# Tuning a nanobody against ribosome hibernation promoting factor

The target, bacterial ribosome hibernation promoting factor: MKIKVTSRRIELSEDMKGRATMEIEKLGRFFDNIISASLVLTQDKHRFDGELTMNVSRSNLVAKASTEDMFATIEEVTDKMAAQLKKHKEKIKDRKQKGVASKKAKVELTTSVDDVEL

The starting nanobody: QVQLVESGGGLVQAGDSLTLSCAASGRTDSIQAMGWFRQHPGKEREFVASITLILGRTYYADSVKGRFTISRDDVKNMVYLQMNSLKPEDTAVYYCAAREEPRVRLRISEYDYWGQGTQVTVSS

Predicted starting complex, target first:
Amino acid sequence: MKIKVTSRRIELSEDMKGRATMEIEKLGRFFDNIISASLVLTQDKHRFDGELTMNVSRSNLVAKASTEDMFATIEEVTDKMAAQLKKHKEKIKDRKQKGVASKKAKVELTTSVDDVEL
Amino acid sequence: QVQLVESGGGLVQAGDSLTLSCAASGRTDSIQAMGWFRQHPGKEREFVASITLILGRTYYADSVKGRFTISRDDVKNMVYLQMNSLKPEDTAVYYCAAREEPRVRLRISEYDYWGQGTQVTVSS
Repeated sequence: MKIKVTSRRIELSEDMKGRATMEIEKLGRFFDNIISASLVLTQDKHRFDGELTMNVSRSNLVAKASTEDMFATIEEVTDKMAAQLKKHKEKIKDRKQKGVASKKAKVELTTSVDDVEL
Repeated sequence: QVQLVESGGGLVQAGDSLTLSCAASGRTDSIQAMGWFRQHPGKEREFVASITLILGRTYYADSVKGRFTISRDDVKNMVYLQMNSLKPEDTAVYYCAAREEPRVRLRISEYDYWGQGTQVTVSS
């Protein structure tokens, strides 16, 4: 996974860059097929904004957070991205099991019954 | 709509351990964090612990750090609070709470759903 952390209107400390990189790498341990990540951090008065973009299997996911603490913003934006990555993973799994009729590439239909409705 | 049901409360002696459970049901797909608050007699609710549900990030109030542990079971949609070395000052009604955003902990107004509460009483 390629990781890029940048800022606008703020100088990032090495601690902030290190924490951001660590949090993004944590997402790579939980989710396969993340190609790249770009996190943009900025400050607007008393708030710190983060926008995390991830490229996953021909899709781009975007998460945003805004808090009064830069480390909290990094934590929240990565937790929000984790939620989107989970939904994306479940969407792909559902298409395989339902045999999506669209012109997407399809492979096999012989899957398990693990996707039982709760 | 999400429903939260607490269980595991009761009467114990100082030094004992107790595990609270919170079962989430309904549209739980949108829940990104869960936590525990407590309310002492005549006081406002206070934060105890929280956990983010996908990455498992945990937060604790200083008064319980080292004694309480929050955990989750994603398969059962359960969140647990293991309370060790209980003290009489831990006596309170404990509430499970859930929220749709993984905001940083501590703000009671940030939680979208609440359980009915379970009484924990610690006698000396």

The site is mostly helical. On the target, Leu27, Phe30, Phe31, Ala82 and Ala83 form a hydrophobic patch beside the acidic Glu23, Glu75, Glu76 and Asp79. The nanobody meets this surface with its CDR2 and CDR3 loops. Numbering runs sequentially along each chain and follows no antibody scheme.

Nothing here is measured: structures and outcomes alike are computed. Each mutant is made from the best design so far, called the template, and compared with it.

1. What does V104A/I108L do in CDR3? Val104 grazes the target's Glu76, and Ile108 has no lasting contact. Prediction: computed binding goes up, and this mutant becomes the template. The nanobody shifts, setting its Ala104 against target Ala72 and its Tyr59 against target Glu75. A smaller side chain at 104 may let the loop settle differently, though neither mutation is tested alone.

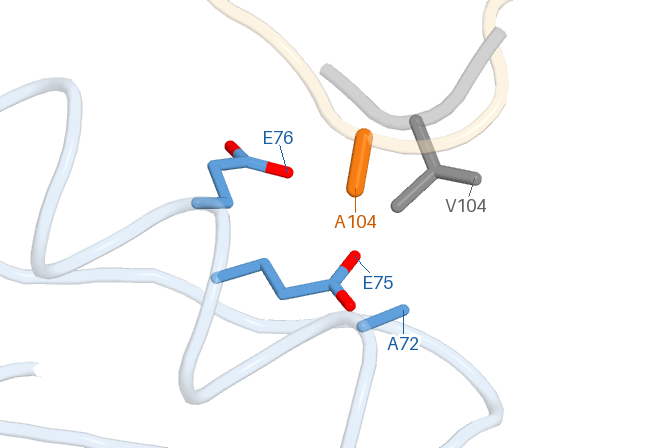
V104A, with the old side chain in gray, the new one in orange, and target Ala72, Glu75 and Glu76 in blue. Here and below, any dashes link polar atoms that lie close in one sampled model; only those that persist from model to model count as bonds in the text.

2. How does R103K/Y111V fare? In CDR3, Arg103 rests against target Glu76, while Tyr111 makes no regular contact. Prediction: the modelled interface improves, and both mutations are kept. Lys103 still meets Glu76. The binder's Arg57 now lies against target Asp79 and its Arg105 against target Ala72, although Tyr59 loses its packing with Glu75. Better seating of these arginines may explain the gain.

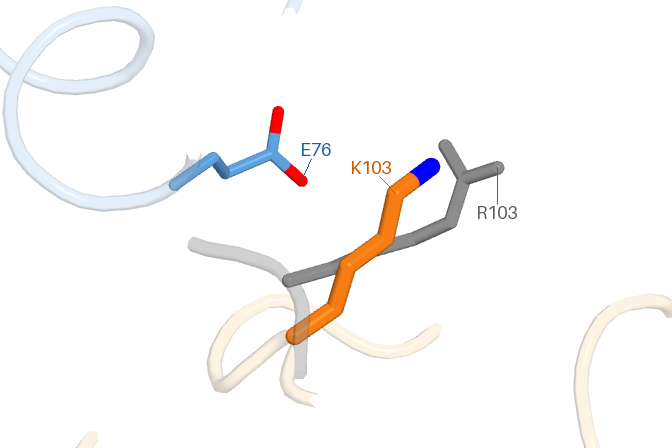
R103K beside target Glu76.

3. What about I54M/L55G in CDR2? Ile54 touches target Ala82, Ala83 and Lys86, and Leu55 nestles among target Leu27, Phe30, Thr78, Asp79 and Ala82. Prediction: computed binding goes down sharply, so the template stays. The nanobody cannot be placed reliably, leaving its new contacts unknown. Glycine has no side chain to cover the hydrophobic patch, a plausible cause, but the flexible methionine may contribute.

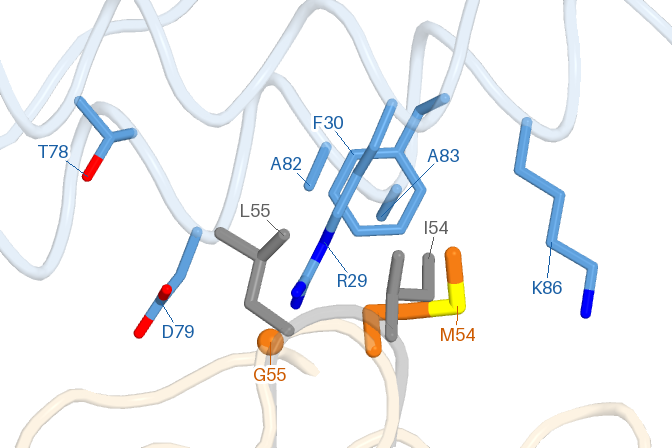
I54M/L55G with target residues including Phe30, Asp79, Ala82 and Lys86.

4. What follows from R57F/R105S? In CDR2, Arg57 forms salt bridges with target Glu23 and Asp79 and touches Glu75, while lying near the target's positive Arg19 and Lys26. In CDR3, Arg105 pairs with Glu75 and touches Ala72. Prediction: the mutant is far inferior by the score and is dropped. No dependable binding arrangement emerges, perhaps because both mutations remove positive charge facing an acidic surface.

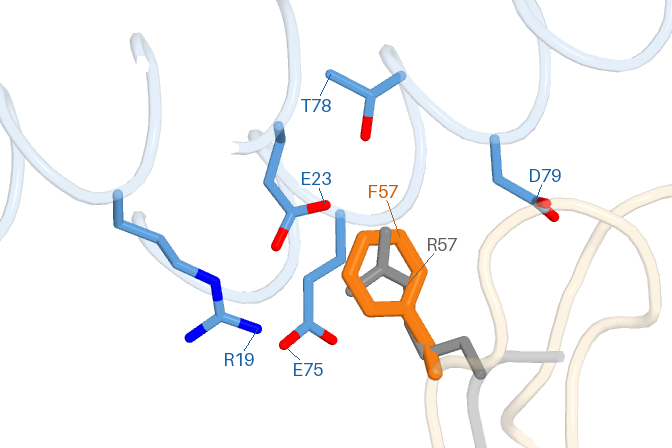
R57F with target Arg19, Glu23, Glu75, Thr78 and Asp79.

5. What if K103R/A104V restores the starting residues at these positions? Lys103 touches target Glu76, while Ala104 has no persistent contact in this template. Prediction: the modelled interface deteriorates, and the reversal is not kept. Arg103 finds no stable partner, Val104 only brushes target Asp79, and the binder's Arg105 loses its hold on Ala72 and Glu75. These positions may matter through the way they orient their neighbor.

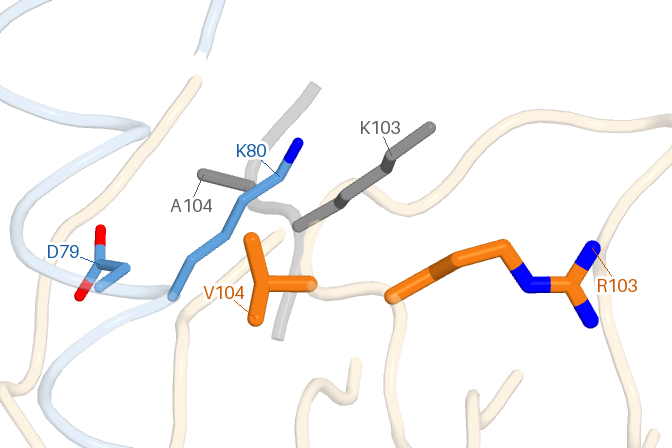
K103R/A104V near target Asp79 and Lys80, with the old binder laid onto the new pose.

6. How does I54G/P102W play out? Ile54 sits against target Ala82, Ala83 and Lys86, and Pro102 in CDR3 against target Asp79 and Lys80. Prediction: computed binding drops steeply, and the template stands. The nanobody moves, and Gly54 makes backbone hydrogen bonds to Asp79 and Lys86. Trp102 spreads over target Glu75, Glu76, Asp79 and Lys80 and hydrogen-bonds to Asp79. These additions may not repay the lost isoleucine packing, or the bulky ring may force a poorer fit.

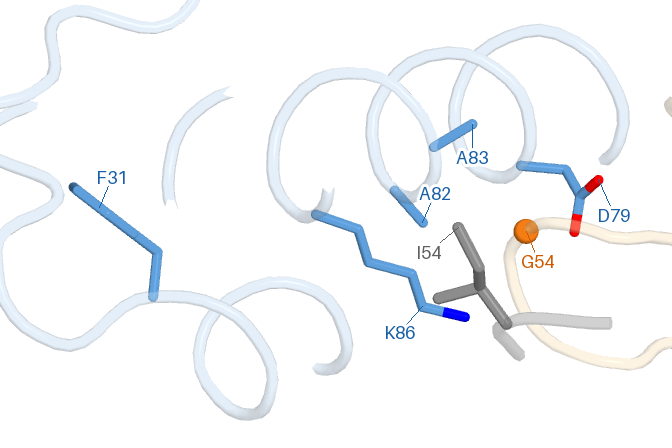
I54G with target Phe31, Asp79, Ala82, Ala83 and Lys86.

7. What is the effect of L55Q/R57F? Leu55 occupies the hydrophobic patch, and Arg57 bridges target Glu23 and Asp79. Prediction: the pair is expected to be severely damaging and is set aside. Gln55 touches target Phe30 and hydrogen-bonds to Asp79, but gives up Leu27, Thr78 and Ala82. Phe57 lies against Glu23, Glu75 and Asp79 with no charge to offer, and the binder's Arg105 loses its salt bridge too. Each new side chain seems poorly matched to its surroundings.

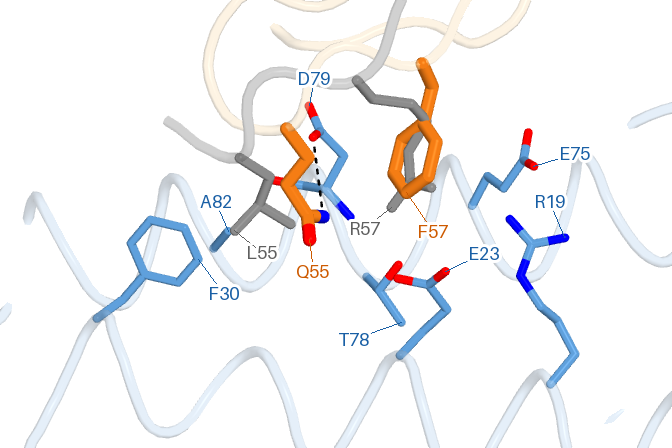
L55Q/R57F with target residues including Glu23, Phe30, Glu75 and Asp79.

8. Does E110D change anything? Glu110, in CDR3, has no consistent contact with the target. Prediction: computed binding goes up, and the mutation joins the template. Asp110 keeps the negative charge on a shorter side chain and likewise has no regular target partner, so its contacts do not explain the gain.

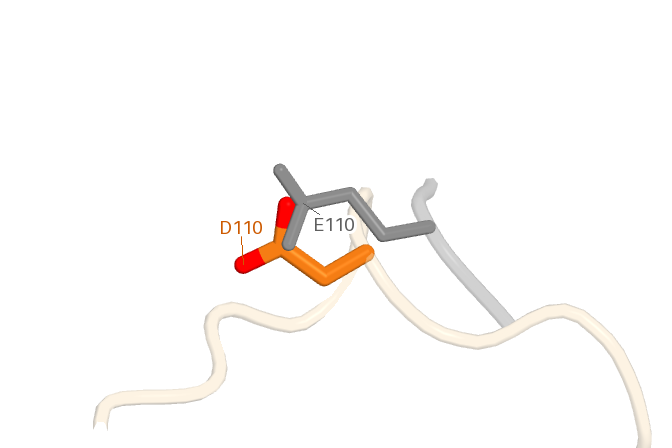
E110D, with no target residue close enough to be drawn.

9. Where does R57P/R107N lead? Arg57 pairs with target Glu23 and Asp79, while Arg107 in CDR3 just reaches target Glu68. Prediction: the modelled interface deteriorates badly, and the template is retained. The complex is too uncertain to read contacts from. Proline at 57 removes the charge and restricts the backbone, either of which could unsettle CDR2.

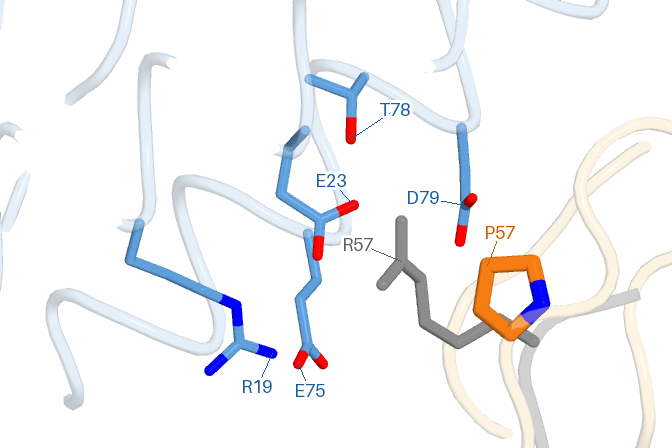
R57P with target Arg19, Glu23, Glu75, Thr78 and Asp79.

10. And R57Y/R107P, at the same positions? Again the edits replace Arg57, with its salt bridges, and Arg107, with its faint contact to target Glu68. Prediction: by the score this mutant is much inferior, and it goes no further. Tyr57 hydrogen-bonds to target Glu23 and rests against Glu23, Glu75 and Asp79, while Pro107 has no lasting contact. A neutral hydroxyl is probably a poor substitute for a charge here, though proline could also distort CDR3.

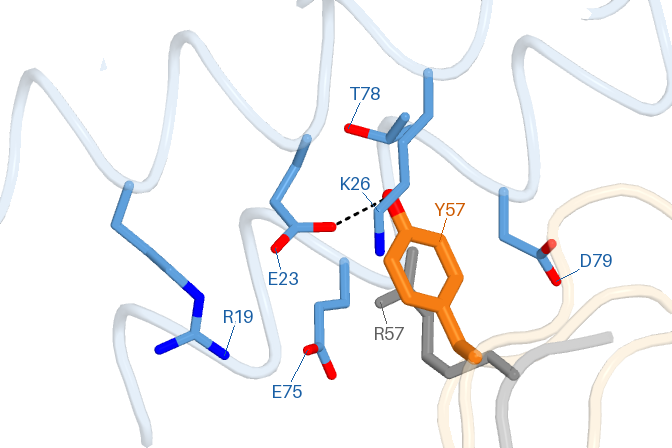
R57Y with target residues including Glu23, Glu75 and Asp79.

11. What happens with R57Y/P102K? Arg57 engages target Glu23, Glu75 and Asp79, and Pro102 leans on target Asp79 and Lys80. Prediction: computed binding falls a long way, leaving the template unchanged. Tyr57 again hydrogen-bonds to Glu23, and Lys102 only skims Lys80. The nanobody shifts, so its Ile54 trades target Phe31 for Phe30 and Asp79, and its Leu55 loses target Leu27. A positive charge at 102 apparently cannot stand in for the one at 57.

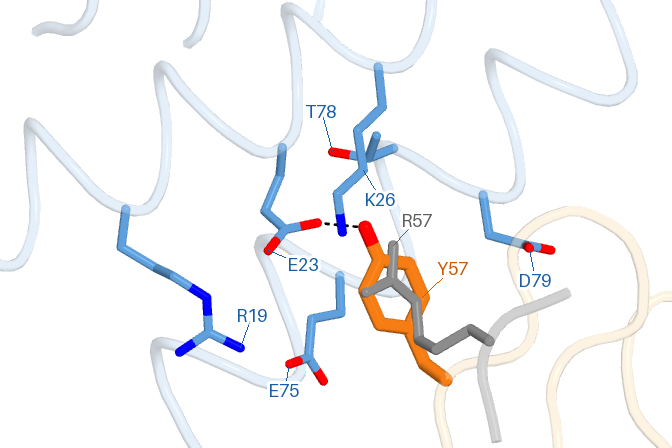
R57Y with target Arg19, Glu23, Lys26, Glu75, Thr78 and Asp79.

12. How does CDR2 respond to T52Y/L55V? Thr52 touches and hydrogen-bonds to target Asp79, and Leu55 reaches across the hydrophobic patch. Prediction: the modelled interface deteriorates greatly, and neither mutation is kept. Tyr52 still touches Asp79 but now bonds to its backbone, while Val55 retains only target Phe30. Valine looks too short for the patch, although the larger residue at 52 may share the blame.

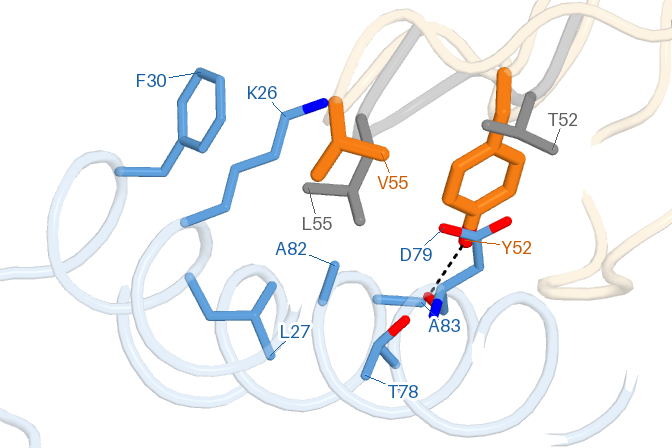
T52Y/L55V with target residues including Leu27, Phe30, Asp79 and Ala82.

13. What comes of L55I/P102A? Leu55 contacts target Leu27, Phe30, Thr78, Asp79 and Ala82, and Pro102 contacts Asp79 and Lys80. Prediction: computed binding goes down, and the template holds. Ile55 loses Leu27 and Phe30, and Ala102 keeps only Lys80. The binder gains packing from Tyr59 to Glu75 and from Ala104 to Glu76, seemingly too little to compensate. Leucine's shape, proline's rigidity or both may matter.

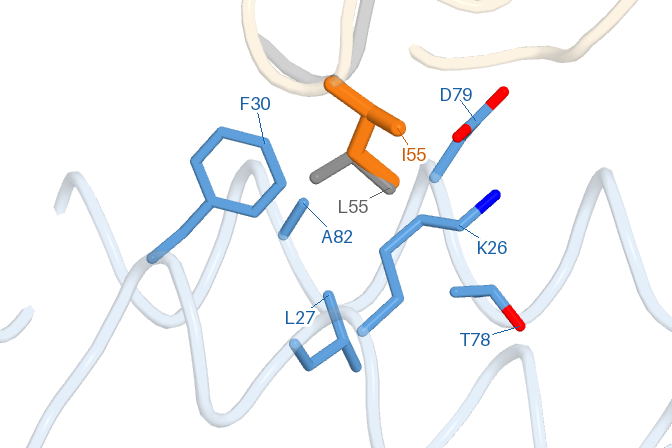
L55I with target Lys26, Leu27, Phe30, Thr78, Asp79 and Ala82.

14. What does R57S do alone? Arg57 bridges target Glu23 and Asp79 and lies along Glu75. Prediction: the mutation is expected to be highly damaging and is discarded. Ser57 hydrogen-bonds to Asp79, and the binder's Ala104 gains a backbone hydrogen bond to target Glu76, but the salt bridges from 57 are gone. This mutant isolates the position, and it suggests that arginine's charge and reach outweigh any repulsion from target Arg19.

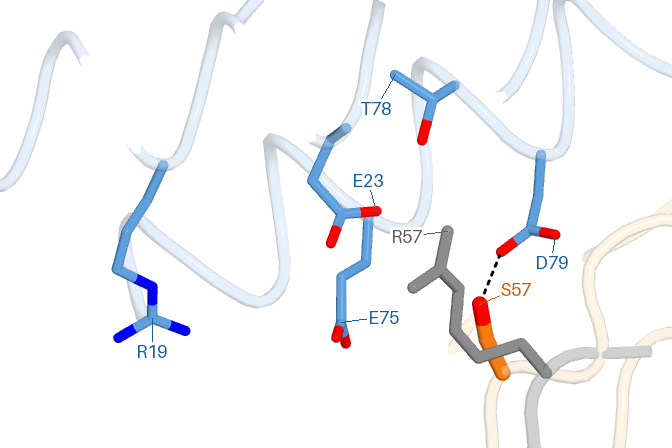
R57S with target Arg19, Glu23, Glu75, Thr78 and Asp79.

15. How about R57V/P102I? Branched hydrophobic residues replace Arg57, the partner of target Glu23 and Asp79, and Pro102, which touches Asp79 and Lys80. Prediction: the mutant is far inferior by the score and is not adopted. It has no trustworthy placement on the target. As with the other replacements at 57, lost charge is a likely factor, while the share due to Ile102 is unknown.

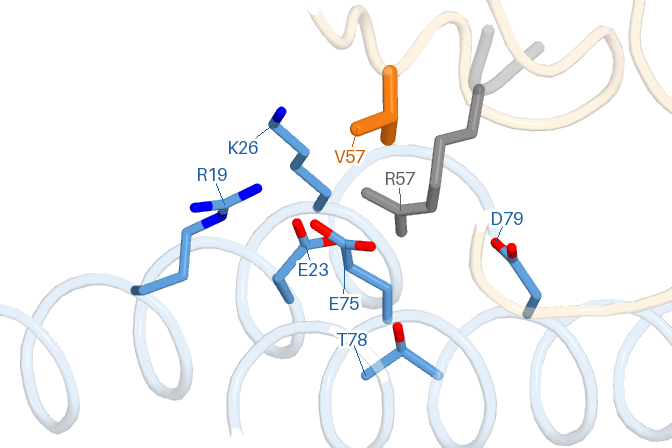
R57V with target residues including Glu23, Glu75 and Asp79.

16. What does R105K bring? In this template, Arg105 forms salt bridges with target Asp69 and Glu75 and rests on Ala72. Prediction: computed binding goes down, so arginine stays. Lys105 keeps the charge but holds no steady contact. Arginine's longer side chain and broad guanidinium group probably span these acids in a way lysine cannot.

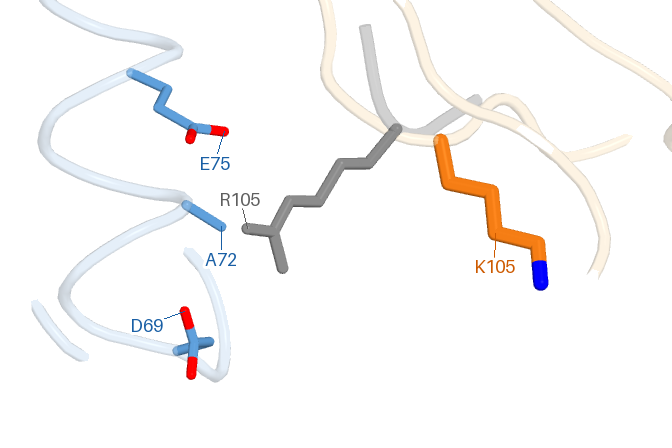
R105K with target Asp69, Ala72 and Glu75.

The best design overall is mutant 8, which carries R103K/V104A/I108L/E110D/Y111V. It is far superior to the start by the score, and its interface is predicted with confidence.

Its sequence: QVQLVESGGGLVQAGDSLTLSCAASGRTDSIQAMGWFRQHPGKEREFVASITLILGRTYYADSVKGRFTISRDDVKNMVYLQMNSLKPEDTAVYYCAAREEPKARLRLSDVDYWGQGTQVTVSS

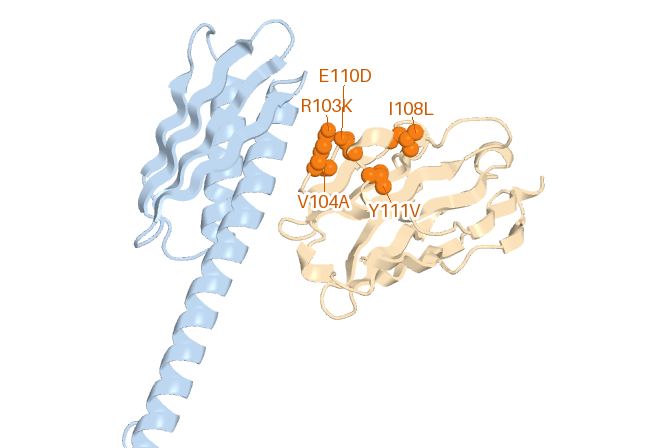
The final complex, with the target in pale blue, the binder in pale orange and the side chains that differ from the start as orange spheres.

What does this target want from a binder? The predictions favor a CDR2 that covers the hydrophobic patch with Ile54 and Leu55, while Thr52 and CDR3's Pro102 sit against target Asp79. These positions change only in paired mutations, so their individual weights are uncertain. For the acidic surface, the predictions favor arginine at binder position 57, reaching Glu23 and Asp79, and at 105, reaching Asp69 and Glu75. Single mutations support both choices.

The computed gains come from modest changes in CDR3, at the edge of the interface or away from it. The predictions argue against neutral residues at 57, lysine at 105, and smaller, polar or differently branched residues on the hydrophobic patch, even when the replacement adds hydrogen bonds.